The target was the endoribonuclease YbeY from unclassified Chloroflexota.

Target sequence, which may be one domain of the protein: MIAIQLNKKFENNLSISLLEEITQKIFSYLDIEPQSDLSILIDTDAVLKKLNKQYREINQPTDVLSFESDEINPETGFSTLGDIAISYPTAQKQALEANHPVENEVILLLIHAILHLSGYDHSTKEEKEEMWSEQQAVLDHIGIKINRIAGDEEFHD

Starting nanobody (VHH), numbered sequentially along the chain: DVQLVESGGGLVQPGGSLRLSCAYSGSTFGLNTMDWYRQAPGKERELVAGISRPLRFAADSTNYADSVKGRFTISRDSAKNTVYLQMNSLKPEDTAVYYCNAQVVRGSKEYDYWGQGTQVTVSS

Co-folded model of the target and the binder:
Amino acid sequence: MIAIQLNKKFENNLSISLLEEITQKIFSYLDIEPQSDLSILIDTDAVLKKLNKQYREINQPTDVLSFESDEINPETGFSTLGDIAISYPTAQKQALEANHPVENEVILLLIHAILHLSGYDHSTKEEKEEMWSEQQAVLDHIGIKINRIAGDEEFHD
Amino acid sequence: DVQLVESGGGLVQPGGSLRLSCAYSGSTFGLNTMDWYRQAPGKERELVAGISRPLRFAADSTNYADSVKGRFTISRDSAKNTVYLQMNSLKPEDTAVYYCNAQVVRGSKEYDYWGQGTQVTVSS
Repeated sequence: MIAIQLNKKFENNLSISLLEEITQKIFSYLDIEPQSDLSILIDTDAVLKKLNKQYREINQPTDVLSFESDEINPETGFSTLGDIAISYPTAQKQALEANHPVENEVILLLIHAILHLSGYDHSTKEEKEEMWSEQQAVLDHIGIKINRIAGDEEFHD
Repeated sequence: DVQLVESGGGLVQPGGSLRLSCAYSGSTFGLNTMDWYRQAPGKERELVAGISRPLRFAADSTNYADSVKGRFTISRDSAKNTVYLQMNSLKPEDTAVYYCNAQVVRGSKEYDYWGQGTQVTVSS
């Protein structure tokens, strides 16, 4: 089950219903159980900075955070995929720099976060290349053209 | 669906205290915000206090109506699936039916669920 929450200050700038539709397409393409729980928050840099500090002990803004879960939904018996937080202002800045709509940037960040929650990683060169290849495959499937690769900024090691 | 059951209402003297409880159950995925509302006879239902947690790892955020700030405290015990309203320094104007409300996100939509209410009467 998908839950998308958008800070009201951005409600005229981003279509939540489009994001729900796109997320369902990502699930279908990646063969993710349609009833898997996923919570998505799109909010300010301040909110993401606070989450990043509280959970990862890093007191800096970031574009996207993903939080794995081992929980099972007791009503459906399916796993919880996890939680995703996206900074709208940071996505907007990155979209401007990449010369594409902010919606496309948010979708790129969603794909990246969902791949992480699905067990992809970029700790090694081979893992990084596999994840980036799958990101591109998902983008191609949903018909969105992006020249930017997400993910390097979320894990700044 | 989310089910809400309020308890802890009753009759209390001015200056007294009560603690309301709202037990929640059912399909709680996307349940990020819980509020207490109250409705006095002949008046519209009004927000009293709210508690919000946008993600399961975030700290709770609280808000209060001006008329109750400093007297009422909202809190959550997630292990017991319960939200509390601690009401101190009660006044006759606090007399109302108190309702628990849950705001649940499903996909791109928000849904409100309501409890049956619990009566609070502040009278000498």

The effect of each sequence change was inferred from modelled complexes, so all structures and outcomes are computed rather than measured.

Binding to the target was first examined for the G107→I variant, and the predicted result was a loss relative to the starting design, which served as the reference. The edit placed a branched hydrophobic side chain in CDR3, where glycine had allowed the backbone unusual freedom. Neither design could be placed on the target with confidence, so the loss could not be traced to a particular contact.

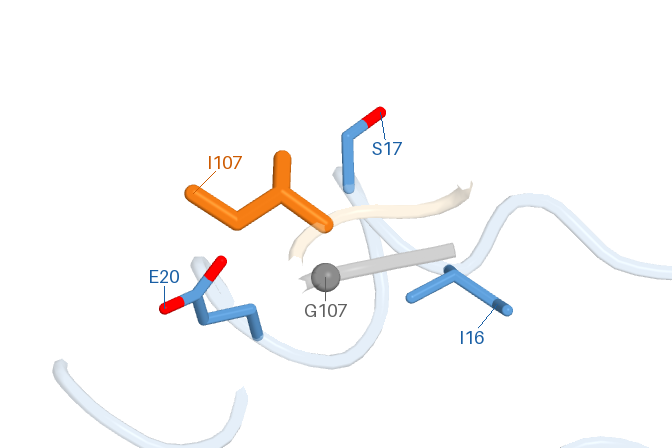
G107→I near target I16, S17 and E20, with the old binder laid onto the new pose, the old side chain in gray, the new one in orange and target residues in blue. These views use one predicted model apiece and draw its polar contacts as dashes; only those that persist from model to model count as bonds in the text.

Judged against the reference, V105→R conferred diminished binding in the prediction. A small hydrophobic residue in CDR3 gave way to a long, positively charged one. The binding mode was uncertain both before and after the edit, which left the cause open, and valine was retained.

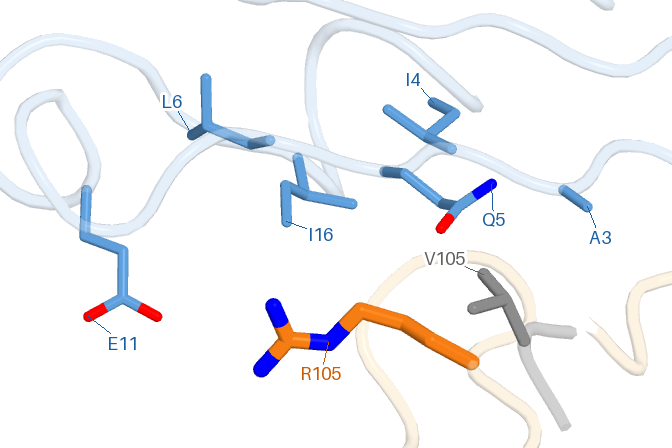
V105→R, shown with target A3, I4, Q5, L6, E11 and I16.

S108→R, also in CDR3, probably impaired binding, according to the model. Arginine can pair with acidic residues, but it needs far more room than serine. The variant had no dependable pose, so there was no basis for saying whether size or charge was responsible.

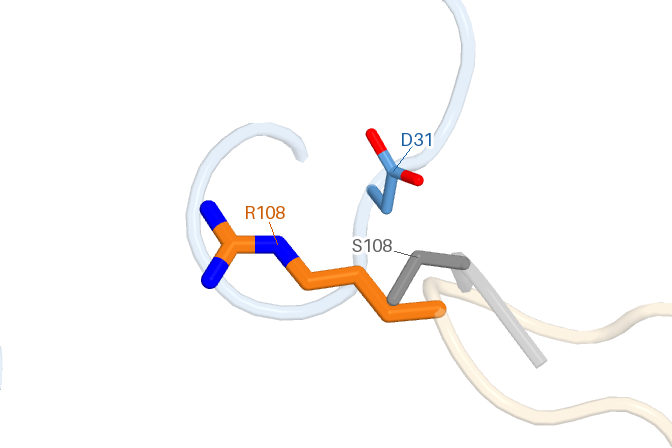
S108→R near target D31, with the old binder laid onto the new pose.

G107→S was predicted to render the binder less potent at binding the target. Serine is small and polar, yet it fared worse than glycine, as isoleucine had. This suggested that the position might be sensitive to side chains in general, although the model again failed to settle on an orientation. The starting design remained the reference.

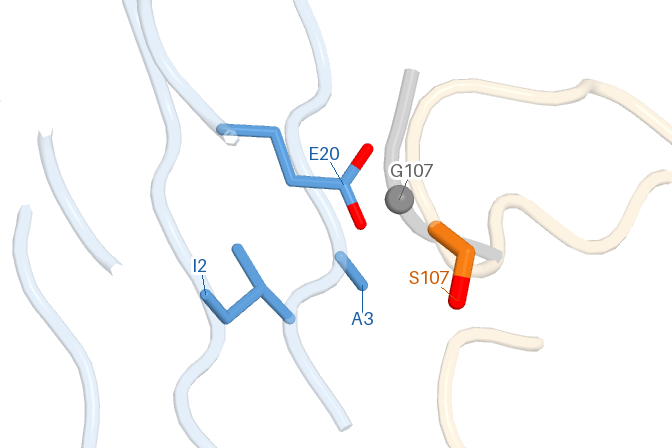
G107→S, shown with target I2, A3 and E20.

For F57→I, in CDR2, the predicted call was greatly enhanced binding. With phenylalanine, the nanobody had no well-defined place on the target. With isoleucine it acquired one, in which the new side chain lay against target Y55, a helix residue, and target F67, a strand residue, while a backbone hydrogen bond linked it to Y55. Both the old and new residues are hydrophobic, so the difference was plausibly one of shape: an aliphatic side chain may fit beside these two aromatic residues where a broad, rigid ring does not. The edit was carried forward, and this variant became the reference.

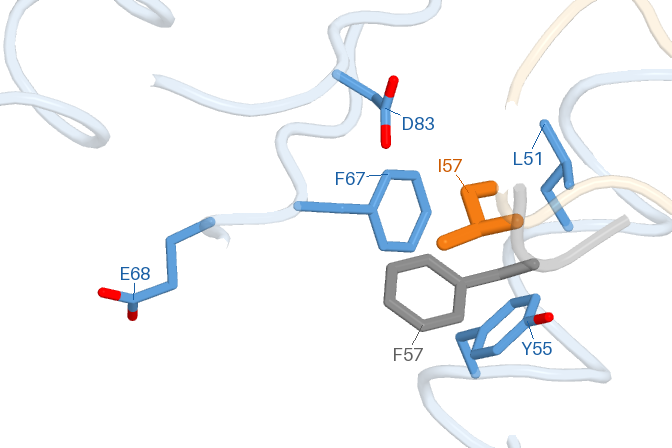
F57→I, shown with target L51, Y55, F67, E68 and D83.

Carrying K109→S, the binder was essentially unchanged in predicted binding relative to the new reference. Neither lysine nor serine at this CDR3 position made a persistent contact with the target. Shortening the side chain and removing its charge therefore appeared to cost nothing and offer nothing, and the edit was not kept.

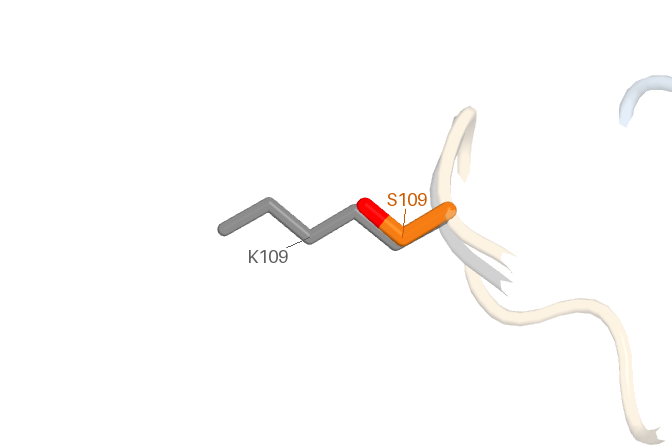
K109→S, with no target residue close enough to be drawn.

When binding was examined for the Q103→R variant, the computed result was approximate parity with the reference. This CDR3 residue did not engage the target consistently as either glutamine or arginine. Elsewhere, binder P54 gained a backbone hydrogen bond to target Q5, while binder S27 lost its hydrogen bonds to target E75. These shifts may have offset one another or may simply have mattered little. The reference stayed as it was.

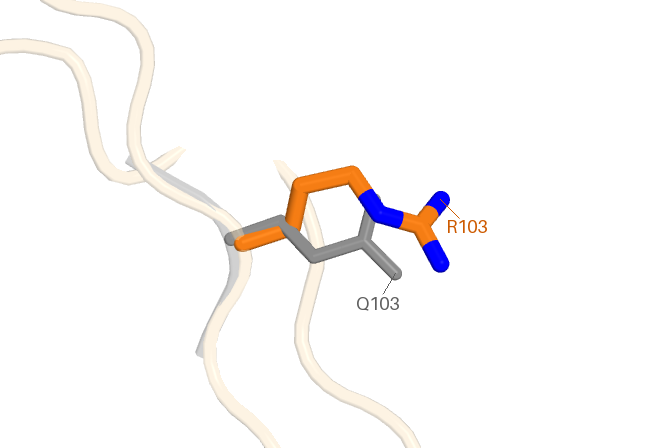
Q103→R, with no target residue close enough to be drawn.

Compared with the reference, A58→L conferred improved binding in the model. The alanine, next to I57 in CDR2, had only grazed target L51. Leucine reached farther and packed against both L51 and V47 of the target. The likely explanation was that the larger side chain covered nonpolar surface that a methyl group could not, extending the hydrophobic contact begun by its neighbour. The edit joined F57→I in the reference.

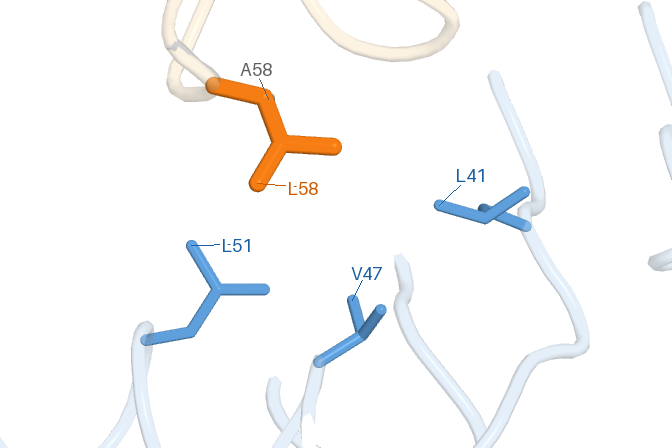
A58→L, shown with target L41, V47 and L51.

K109→S, tested again now that L58 was present, probably made no difference to modelled binding. As before, neither side chain held a lasting contact with the target. The agreement between the two backgrounds supported the view that position 109 contributed little to the interface, and lysine was left in place.

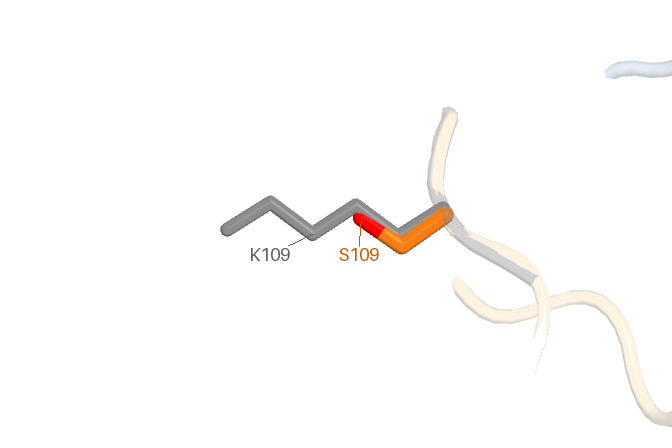
K109→S in the binder carrying L58, with no target residue close enough to be drawn.

In the same background, Q103→R was predicted to render the binder neither more nor less potent at binding the target. Glutamine again had no regular partner, whereas arginine now lay close to target K8. Two positive charges in proximity would ordinarily be unfavorable, but no clear penalty appeared, perhaps because both side chains are flexible and can be screened by water. The edit was not adopted.

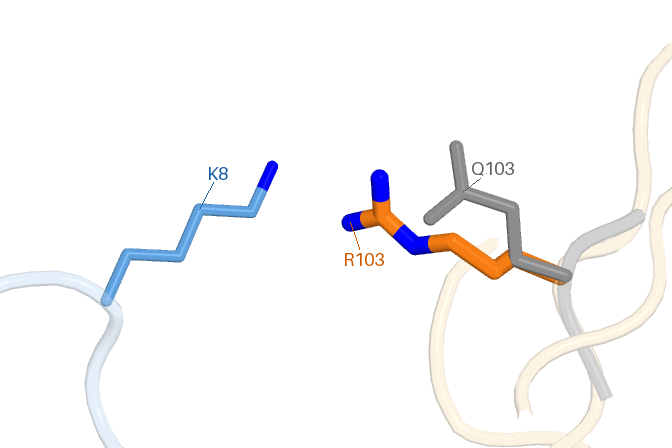
Q103→R in the binder carrying L58, shown with target K8.

The predicted call for G107→L was sharply reduced binding. In the reference, the glycine formed backbone-to-backbone hydrogen bonds with I2 and I4 in the target's N-terminal strand. With leucine, the model could no longer position the nanobody reliably at all. Such pairing requires two main chains to approach closely, and a side chain could either obstruct that approach or disfavor a loop conformation readily available to glycine. Either explanation would also fit the earlier losses with isoleucine and serine, although those arose before a pose had been established. Glycine was retained.

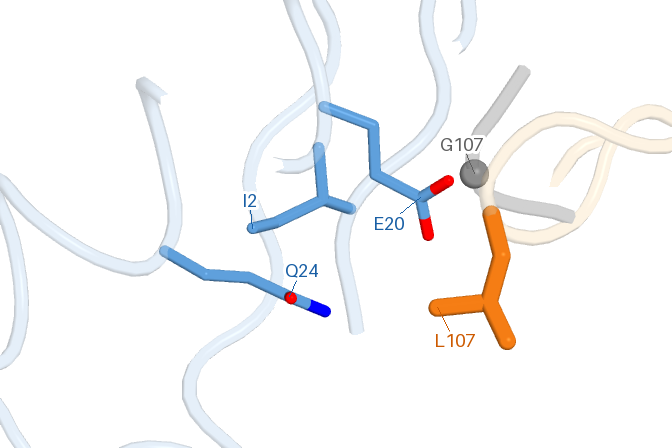
G107→L, shown with target I2, E20 and Q24.

With S27→D in CDR1, the binder was improved in predicted binding relative to the reference. Serine had formed a hydrogen bond to E75 in a target loop. Aspartate instead hydrogen-bonded to target N73, in the same loop, and rested against E75. Nearby, binder F29 gained packing on target S39 and lost it on target I2. A carboxylate is a good acceptor for an asparagine amide, so the new bond may have helped, as may the resettling of F29. Simple charge matching could not account for the gain, since aspartate and E75 are both acidic. This variant became the reference, now carrying three edits.

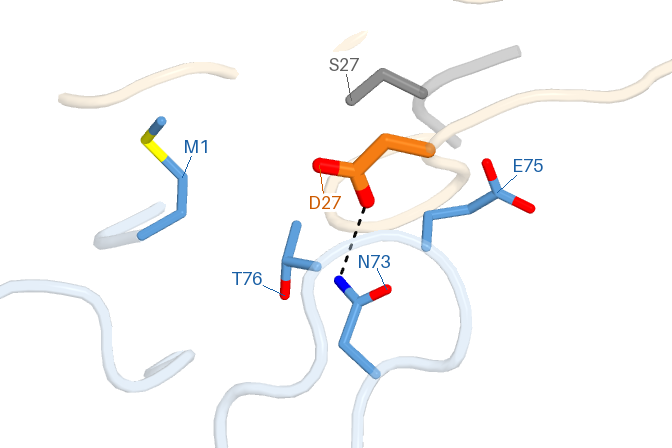
S27→D, shown with target M1, N73, E75 and T76.

Binding was next examined for the R106→Y variant, and the modelled result was a loss relative to the reference. Both arginine and tyrosine at this CDR3 position packed against target M1, and the variant even gained a salt bridge between binder R56 and target E71. The contacts thus did not explain the loss. The position directly precedes G107, so an effect on the neighbouring backbone pairing was conceivable but not demonstrated. Arginine was kept.

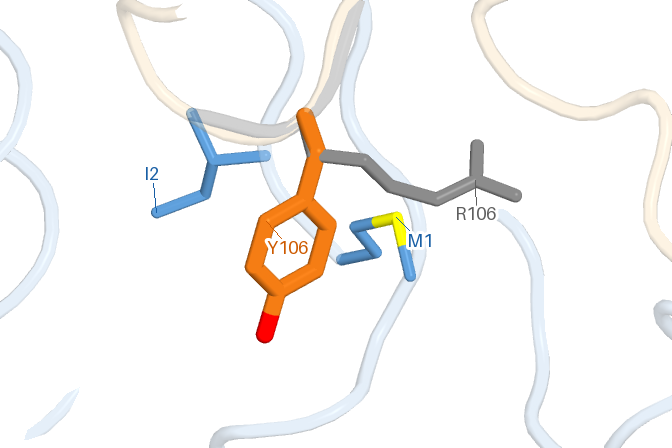
R106→Y, shown with target M1 and I2.

Set against the reference, I57→D conferred greatly diminished binding in the prediction. In the reference, isoleucine packed on target L51, Y55 and F67 and retained its backbone hydrogen bond to Y55. Aspartate lost all of these interactions and placed its negative charge near target D83. Binder L55 also lost its packing on target S39, and a new salt bridge between binder R56 and target E71 did not make up the deficit. The loss most likely reflected both the removal of hydrophobic contact and repulsion between the two carboxylates. The reference was unchanged.

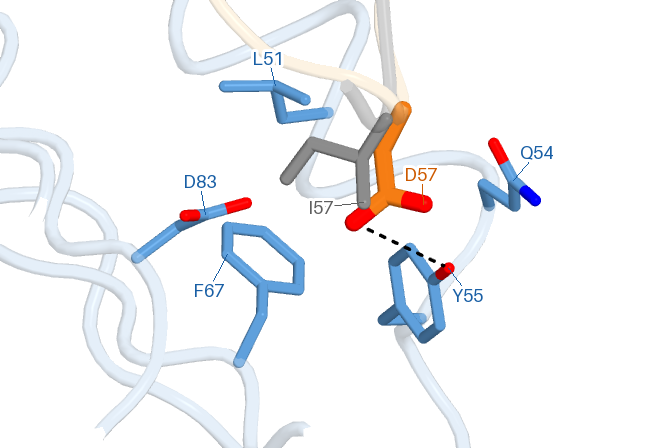
I57→D, shown with target L51, Q54, Y55, F67 and D83.

I57→M probably made no appreciable difference to binding, as computed. Methionine preserved the backbone hydrogen bond to target Y55 and the packing on Y55 and F67, although it lacked the contact with L51. Together with the much poorer results for phenylalanine and aspartate, this suggested that the site accepted nonpolar, non-aromatic side chains of moderate size without requiring the branching of isoleucine. The edit offered no advantage and was not carried forward.

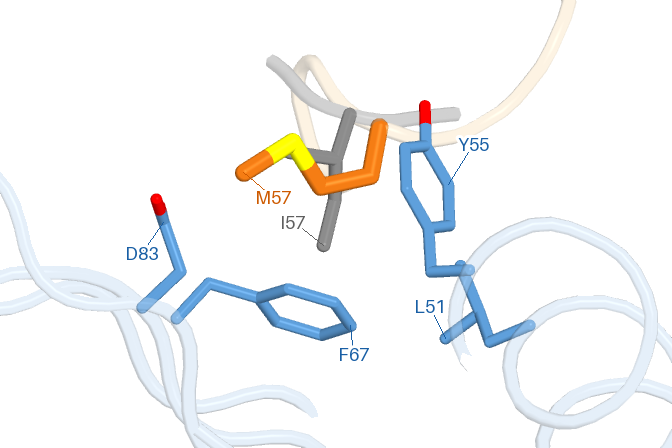
I57→M, shown with target L51, Y55, F67 and D83.

The best design overall combined F57→I, A58→L and S27→D. It was predicted to bind far better than the starting nanobody, although its interface was modelled with only moderate confidence.

Final sequence: DVQLVESGGGLVQPGGSLRLSCAYSGDTFGLNTMDWYRQAPGKERELVAGISRPLRILADSTNYADSVKGRFTISRDSAKNTVYLQMNSLKPEDTAVYYCNAQVVRGSKEYDYWGQGTQVTVSS

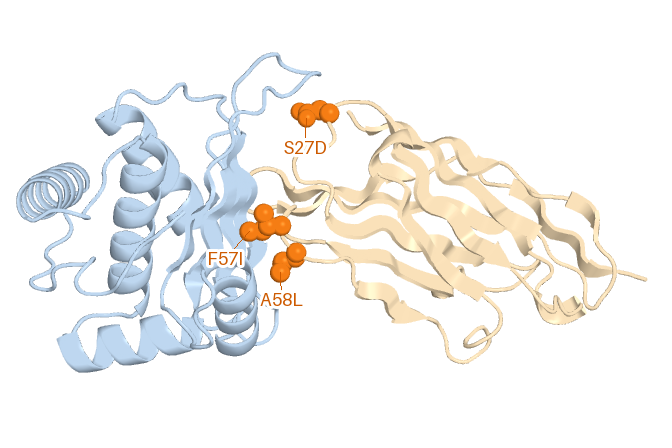
The whole final complex, with the target in pale blue, the binder in pale orange and the side chains that differ from the start as orange spheres.

Against this target, the predictions favored a CDR2 that covered the hydrophobic surface formed by target L51, Y55 and F67. Binder position 57 was best served by isoleucine or methionine, and position 58 by leucine, which reached L51 better than alanine did. Beside them, binder P54 and L55 packed on target L41, and binder R56 formed a salt bridge with target D83, although these three positions were never varied.

In CDR3, the predictions favored glycine at position 107, whose backbone paired with target I2 and I4. Around it, the original residues were preferred to the replacements tried: binder V105 lay on target A3 and Q5, R106 on M1, and S108 against the helix bearing I16, S17 and E20, with hydrogen bonds to E20. In CDR1, aspartate was favored at position 27, where it bonded to target N73. The unedited binder F29 packed across target M1, A3 and D37 to S39, and binder N32 hydrogen-bonded to target Q5.

The predictions argued against phenylalanine or aspartate at binder position 57, every side chain tried at 107 and tyrosine at 106. They also disfavored arginine at 105 and 108, though only in a background without a defined pose. The edits at 103 and 109 were about neutral, so the modelled gains all came from positions that met the target directly.